Side-chain replacements in a minibinder against ribosomal protein eS24

The starting design is a 68-residue, three-helix minibinder that lies against strands and helices of its target, the small ribosomal subunit protein eS24 from the TACK group of archaea. Every structure and outcome described here comes from computation, not experiment.

Target sequence: MNILSMEKRENKLLNRVEVIARVGFPGGTPKRAEIREEISKRLGKPVDLVFIRKIITEYGKREALVTATVYNRKEDALKFEPAHIIKRNEKGKEESK

Starting binder: GNYNMSKEDQESLLADYGENAYEVLRQVKGDIEKFRAMIARRFDLEDEEIEFMVDVFEREYLPEYRRQ

Predicted structure:
Amino acid sequence: MNILSMEKRENKLLNRVEVIARVGFPGGTPKRAEIREEISKRLGKPVDLVFIRKIITEYGKREALVTATVYNRKEDALKFEPAHIIKRNEKGKEESK
Amino acid sequence: GNYNMSKEDQESLLADYGENAYEVLRQVKGDIEKFRAMIARRFDLEDEEIEFMVDVFEREYLPEYRRQ
């Protein structure tokens, strides 16, 4: 899969970067864990600081709309990221095994 | 059924996906079963989250859509 575009907005109040990305996939729909890793690589941040908020697939275009939050510190992620988002991103790791 | 989500988590889910879900409702011209099928296929959500979205949209947004 490839990141086709990425918009980044710094949120200094919450000490995080808010990401809107479009990802292309030549094969099957990418998994949450795969998208999380690709954003981690693009931004040079540990994967544990990257939280996927939504993934919406557009099958006709072989693209997905992705939004994520990327924190500078894990303390801030645990403080500000909604519990259901943290849980969903942890579940994606388990499914990749 | 009961949703295994807090009220805060439900509101956060709507904040993240609500606008996109409304666009899907327009695409299927208010057909709630087509809406369910499409968001289940396109959105990376658990089955319980999908049913929550369907329930909310059928009760709170579908009447407004039909008035347009």
């Amino acid at each position: 899969m490839n990141i086709l575009s990425m918009e980044k907005r710094e949120n200094k109040l919450l000490n995080r970067v808010e990401v809107i990305a479009r990802v292309g996939f030549p094969g099957g729909t990418p998994k949450r864990a795969e998208i999380r890793e690709e954003i981690s690589k693009r931004l040079g941040k540990p994967v544990d600081l990257v939280f996927i908020r939504k993934i919406i697939t557009e099958y006709g275009k072989r693209e997905a709309l992705v939004t994520a939050t990327v924190y500078n510190r894990k303390e801030d992620a645990l403080k500000f990221e909604p519990a259901h988002i943290i849980k969903r991103n942890e579940k994606g790791k388990e499914e990749s095994k | 059924g009961n949703y295994n989500m807090s009220k805060e988590d439900q509101e956060s889910l709507l904040a993240d996906y609500g606008e996109n879900a409304y666009e899907v409702l327009r695409q299927v011209k208010g057909d709630i079963e087509k809406f369910r099928a499409m968001i289940a296929r396109r959105f990376d959500l658990e089955d319980e989250e999908i049913e929550f979205m369907v329930d909310v949209f059928e009760r709170e947004y579908l009447p407004e859509y039909r008035r347009q």

The binder's first helix meets target residues R53 to I56 and H84. The end of its second helix and the following loop run along target I55 to Y59, forming backbone hydrogen bonds. Binder D44, E46 and E49 make salt bridges with target R32, K91 and R88, respectively. All replacements are in the binder, and each mutant is compared with its parent, the best design up to that point.

1. The first mutant combines D16I, N20D and F52M. In helix 1, D16 forms a salt bridge with target R53, while N20 hydrogen-bonds to K54 and touches I56. F52, in helix 3, has no lasting target contact. Predicted affinity improves over the parent, and all three replacements are carried forward. I16 rests against target R53, K54 and I85, D20 forms a salt bridge with K54, and M52 still makes no steady contact. Target H84 loses its hydrogen bond to binder D9 but gains contacts with S12 and L13. Added nonpolar contact and the new charge pair may both help, but their contributions cannot be separated.

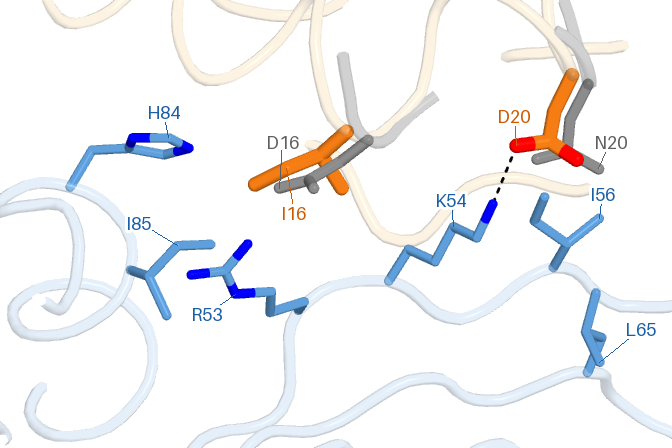
D16I and N20D near target R53, K54, I56 and I85, with old side chains gray, new ones orange and target residues blue. Throughout, dashed lines are the polar contacts of just the one model drawn; the text counts only contacts that most of the models share.

2. E46L replaces a loop glutamate that forms salt bridges with target R88 and K91. Modelled target engagement improves, and this mutant becomes the parent. L46 lies against target R88 and E95, and binder D47 now touches K97. Packing on the carbon portions of long charged side chains may be worth more here than the salt bridges it displaces.

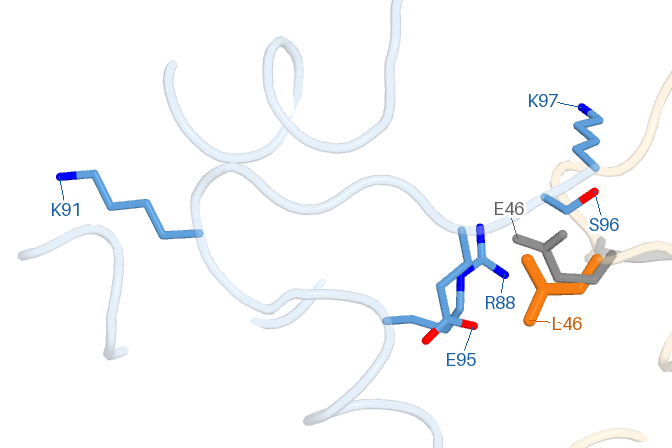
E46L with target R88, K91, E95, S96 and K97.

3. S12K replaces a helix 1 serine that touches and hydrogen-bonds to target H84. Affinity is estimated to be far lower than the parent's. K12 reaches target P82, but both it and binder L13 lose contact with H84. A long, charged side chain seems poorly suited to this patch.

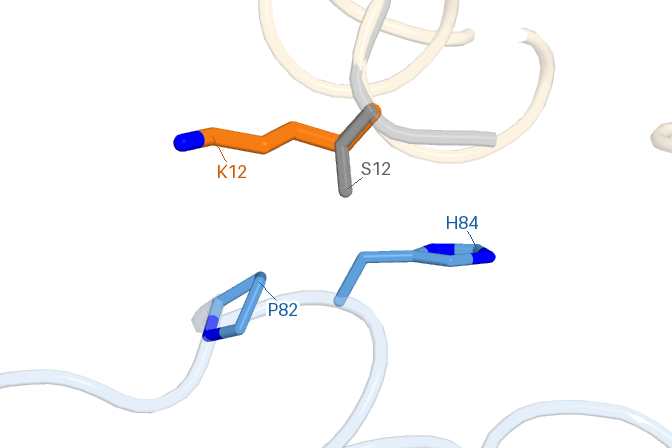
S12K beside target P82 and H84.

4. D47P changes a helix 3 aspartate that rests on target K97. The replacement is predicted neither to help nor to hurt binding, so the parent is retained. P47 has no steady target contact, suggesting that this contact with K97 contributes little.

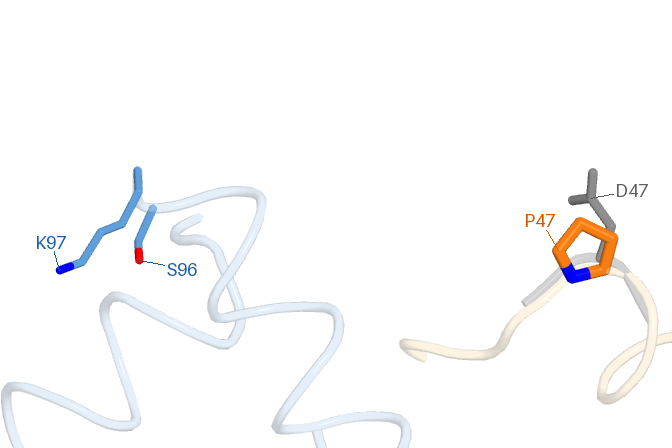
D47P near target S96 and K97.

5. F43L replaces the loop phenylalanine that sits against target I56. Predicted affinity declines from the parent. L43 still touches I56, but other binder contacts disappear: Y17 with target I56, S12 with H84 and D47 with K97. The larger aromatic ring may help seat the surrounding interface.

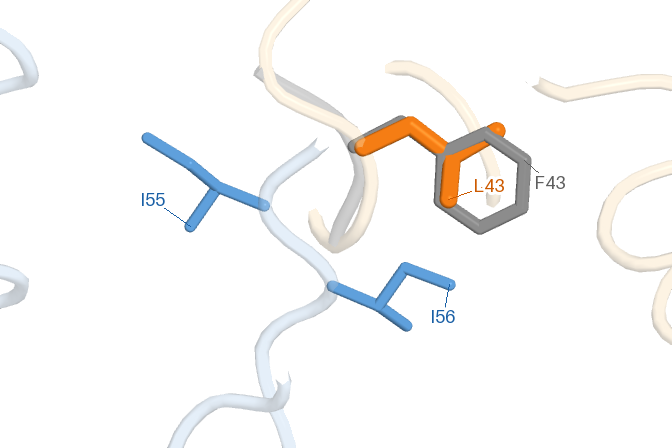
F43L beside target I55 and I56.

6. R42Y, F43L and D44F alter three consecutive residues. R42 hydrogen-bonds to the backbone of target T57 and pairs with E58, F43 touches I56, and D44 forms salt bridges with R32 and R88. Modelled engagement is greatly reduced, and the mutant cannot be placed reliably on the target. Removing two charged anchors probably adds to the cost of F43L, though the loss cannot be apportioned.

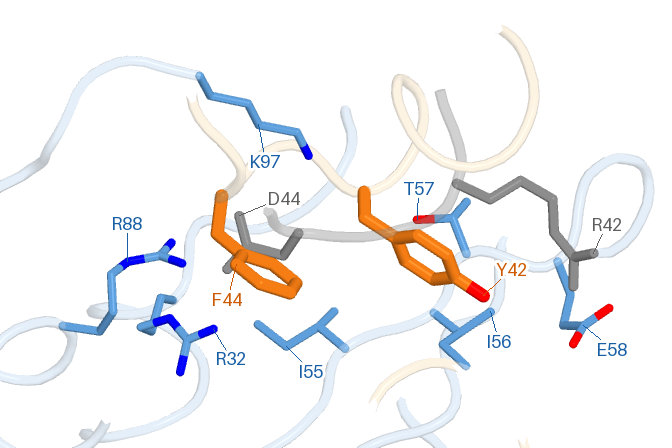
D44F and R42Y laid onto the parent's pose, near target R32, T57, E58 and R88.

7. E49M replaces the helix 3 glutamate that forms a salt bridge with target R88. Estimated affinity falls far below the parent's, and no dependable binding arrangement emerges. Methionine has similar reach but no charge, which suggests that the carboxylate is what matters.

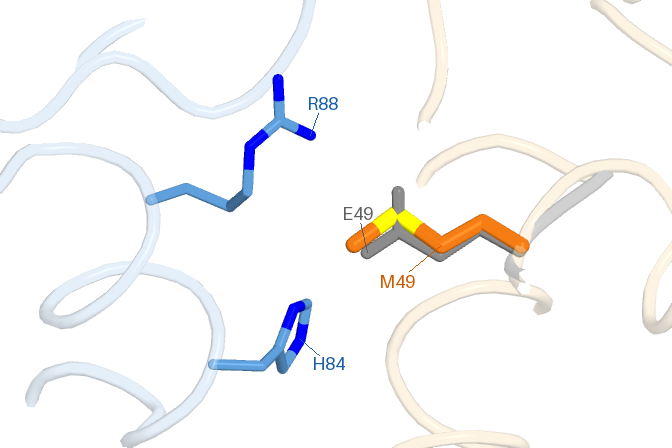
E49M laid onto the parent's pose, beside target H84 and R88.

8. D44E lengthens the loop acid that pairs with target R32 and R88 and shares a backbone hydrogen bond with I55. Computed binding is essentially unchanged, and D44 stays. E44 keeps both salt bridges and the bond to I55, so the site appears to accommodate either acid.

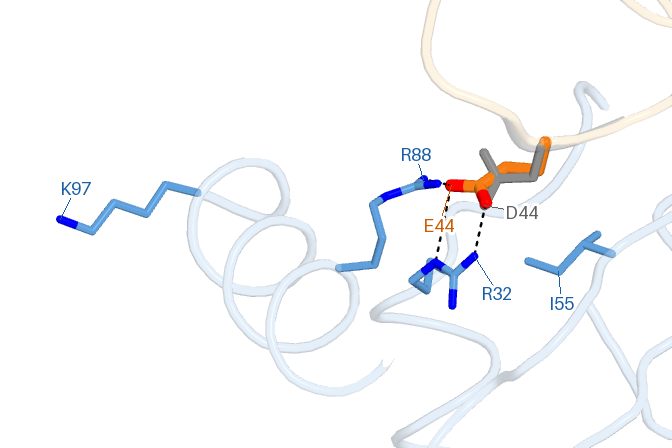
D44E with target R32, I55, R88 and K97.

9. D20E lengthens the helix 1 acid that pairs with target K54 and touches I56. Predicted affinity shows a decline from the parent. E20 retains both interactions and also packs against K54, so the contacts do not explain the loss. The more flexible side chain may be costlier to hold in place.

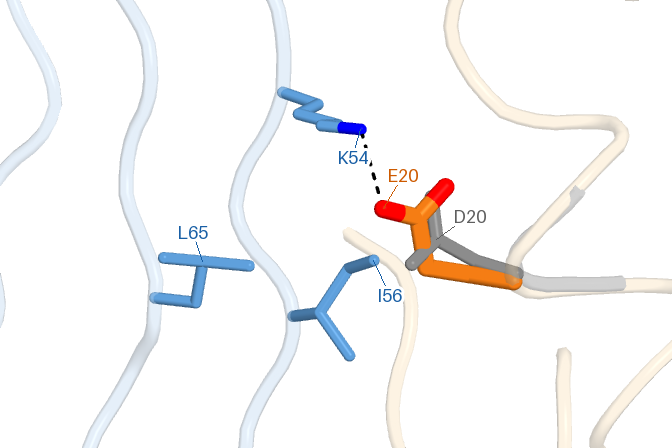
D20E with target K54, I56 and L65.

10. R42L replaces the helix 2 arginine that hydrogen-bonds to target T57, pairs with E58 and touches Y59. Target engagement is predicted to be sharply reduced. The binder shifts, L42 finds no steady partner, and binder R41 loses its backbone hydrogen bond to target Y59. Leucine can supply neither arginine's charge nor its side-chain hydrogen bonds, which probably hold the binder in register along the strand.

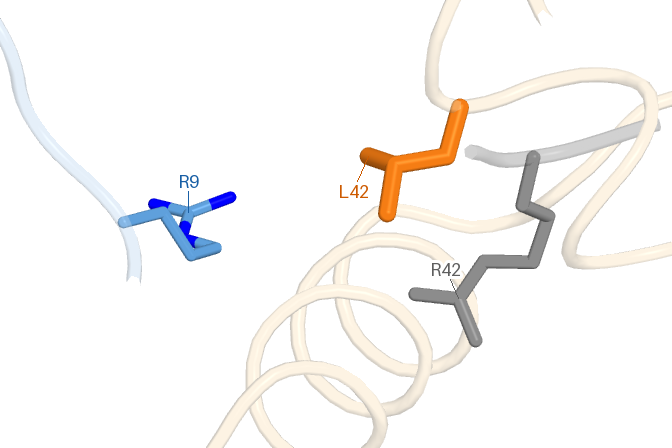
R42L with the old binder laid onto the new pose, showing target R9.

11. D44S puts a small, neutral residue in place of the aspartate bridging target R32 and R88. Affinity is estimated to be lower than the parent's. S44 hydrogen-bonds to R32 and keeps the backbone bond to I55, but both salt bridges are gone. Since glutamate is tolerated here, negative charge seems to matter more than exact length.

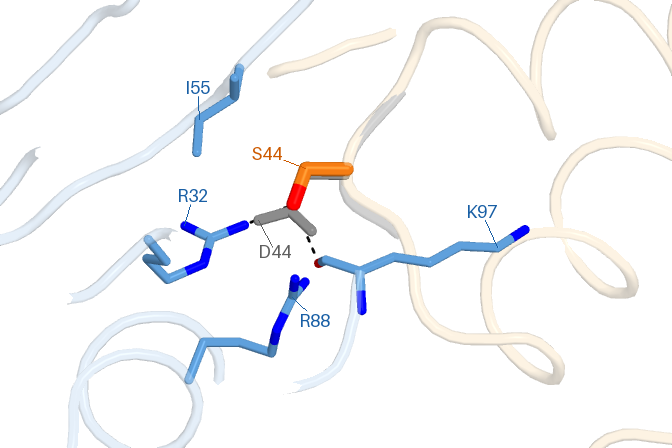
D44S with target R32, I55, R88 and K97.

12. S12V exchanges the serine that hydrogen-bonds to target H84 for valine. The replacement is predicted to help binding and is carried forward. V12 nestles against target P82 and I85, while binder E49 gains a hydrogen bond to H84 and binder A40 a backbone bond to K97. Lysine also reaches P82 yet fares badly, so this patch apparently prefers a compact nonpolar group.

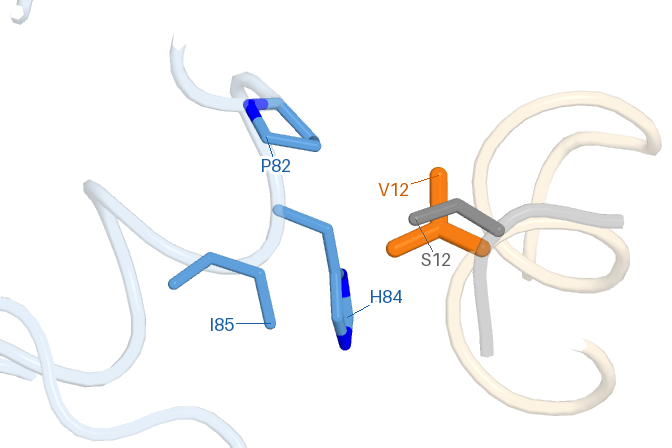
S12V with target P82, H84 and I85.

13. R41K changes a helix 2 arginine that lies against target Y59. Predicted affinity shows no real departure from the parent, which is kept. K41 makes the same contact, probably because either long side chain can rest on the aromatic ring.

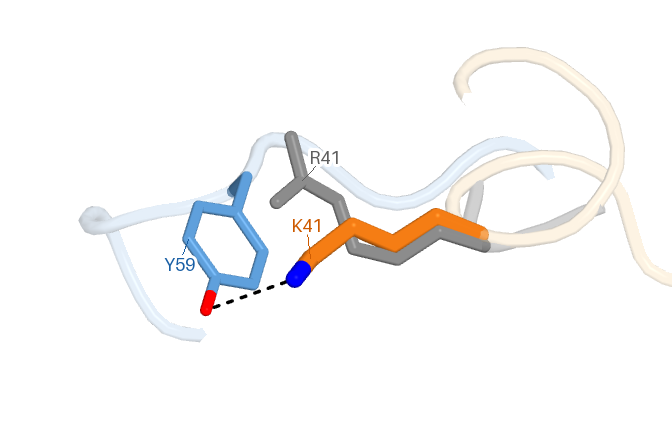
R41K beside target Y59.

14. D9K, A40Y and D44W come together. D9 touches target H84, A40 hydrogen-bonds through the backbone to K97, and D44 pairs with R32 and R88. Modelled engagement is much reduced, with no credible placement of the binder. Losing the acid at 44 plausibly contributes, as with D44S, but the charge reversal or the added bulk could also be responsible.

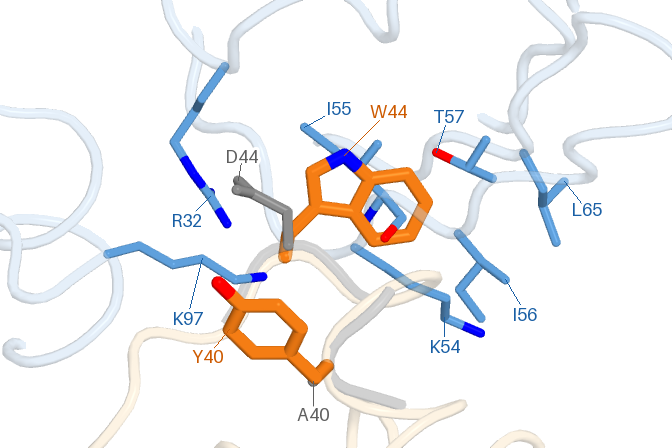
D44W and A40Y laid onto the parent's pose, near target R32, I55 and K97.

15. The next mutant carries D9H, I16Y and E49Y. D9 touches target H84, I16 rests on R53, K54 and I85, and E49 engages H84 and R88. Estimated affinity is far below the parent's, and the binding position is uncertain. Given E49M, loss of that glutamate could suffice, so little can be concluded about the other two replacements.

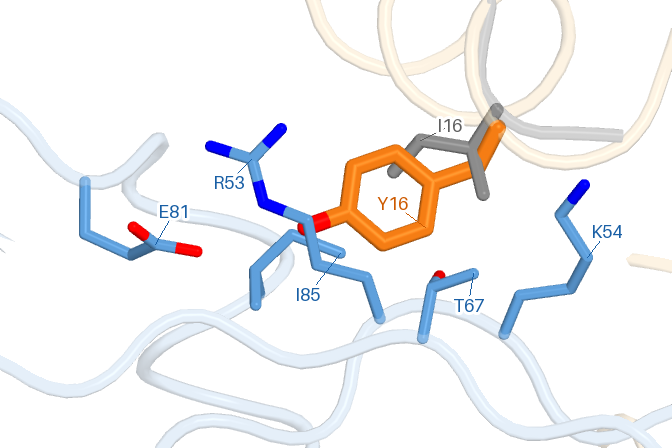
I16Y laid onto the parent's pose, near target R53, K54 and I85.

16. I50K replaces a helix 3 isoleucine that only grazes target K97. It is predicted to hurt binding severely, leaving no trustworthy model of the complex. So slight a contact does not explain this. Lysine might disturb the binder's own packing or be repelled by the basic target surface.

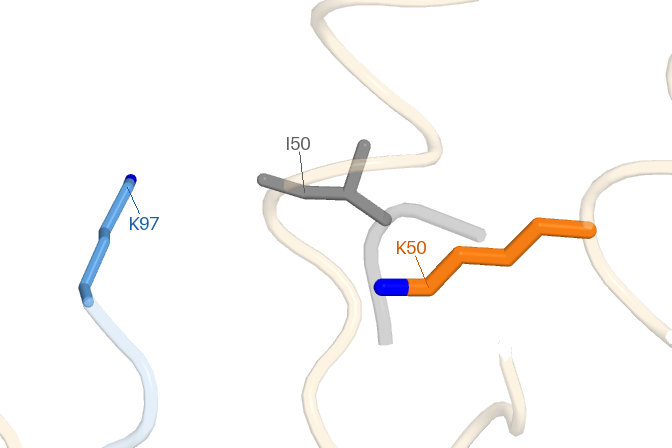
I50K laid onto the parent's pose, near target K97.

17. E49K reverses the charge of the glutamate that engages target H84 and R88. Predicted affinity declines steeply, and the binder has no well-defined position. Lysine may repel R88, but neutral methionine also fares badly, making the missing acid the simpler explanation.

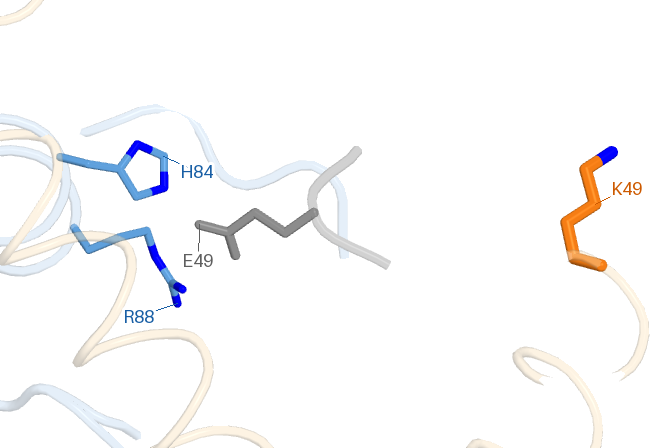
E49K laid onto the parent's pose, beside target H84 and R88.

18. D9E, F43W and E49R replace residues that contact target H84, I56, and both H84 and R88, respectively. Computed engagement is greatly reduced, and no reliable complex is obtained. This fits the other losses of the acid at 49 and leaves the individual effects of D9E and F43W unknown.

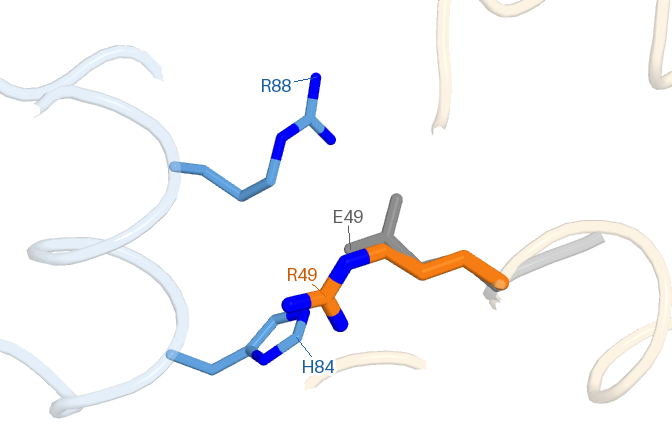
E49R laid onto the parent's pose, beside target H84 and R88.

The best design overall is mutant 12, carrying S12V, D16I, N20D, E46L and F52M. It is predicted to bind far better than the starting design, and its interface is modelled with confidence.

Final binder: GNYNMSKEDQEVLLAIYGEDAYEVLRQVKGDIEKFRAMIARRFDLLDEEIEMMVDVFEREYLPEYRRQ

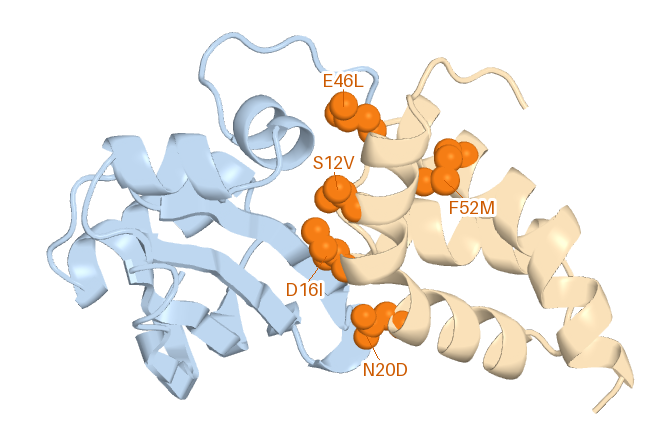
The final complex, with the target pale blue, the binder pale orange and side chains that differ from the start as orange spheres.

Against this target, the predictions favor charged anchors flanked by nonpolar packing. The binder's anchors are glutamate at 49 for target R88 and H84, either acid at 44 for R32 and R88, and arginine at 42 for T57 and E58. Aspartate is preferred to glutamate at 20, opposite target K54. Favored packing residues are valine at 12 against target P82 and I85, phenylalanine at 43 against I56, and leucine at 46 against R88 and E95. Isoleucine at 16 belongs to the favored set, though it is never tested alone. Binder positions 41 and 47 tolerate the replacements tried. The predictions argue against removing the charges at 42, 44 or 49, shrinking F43 to leucine, or placing lysine at 12 or 50.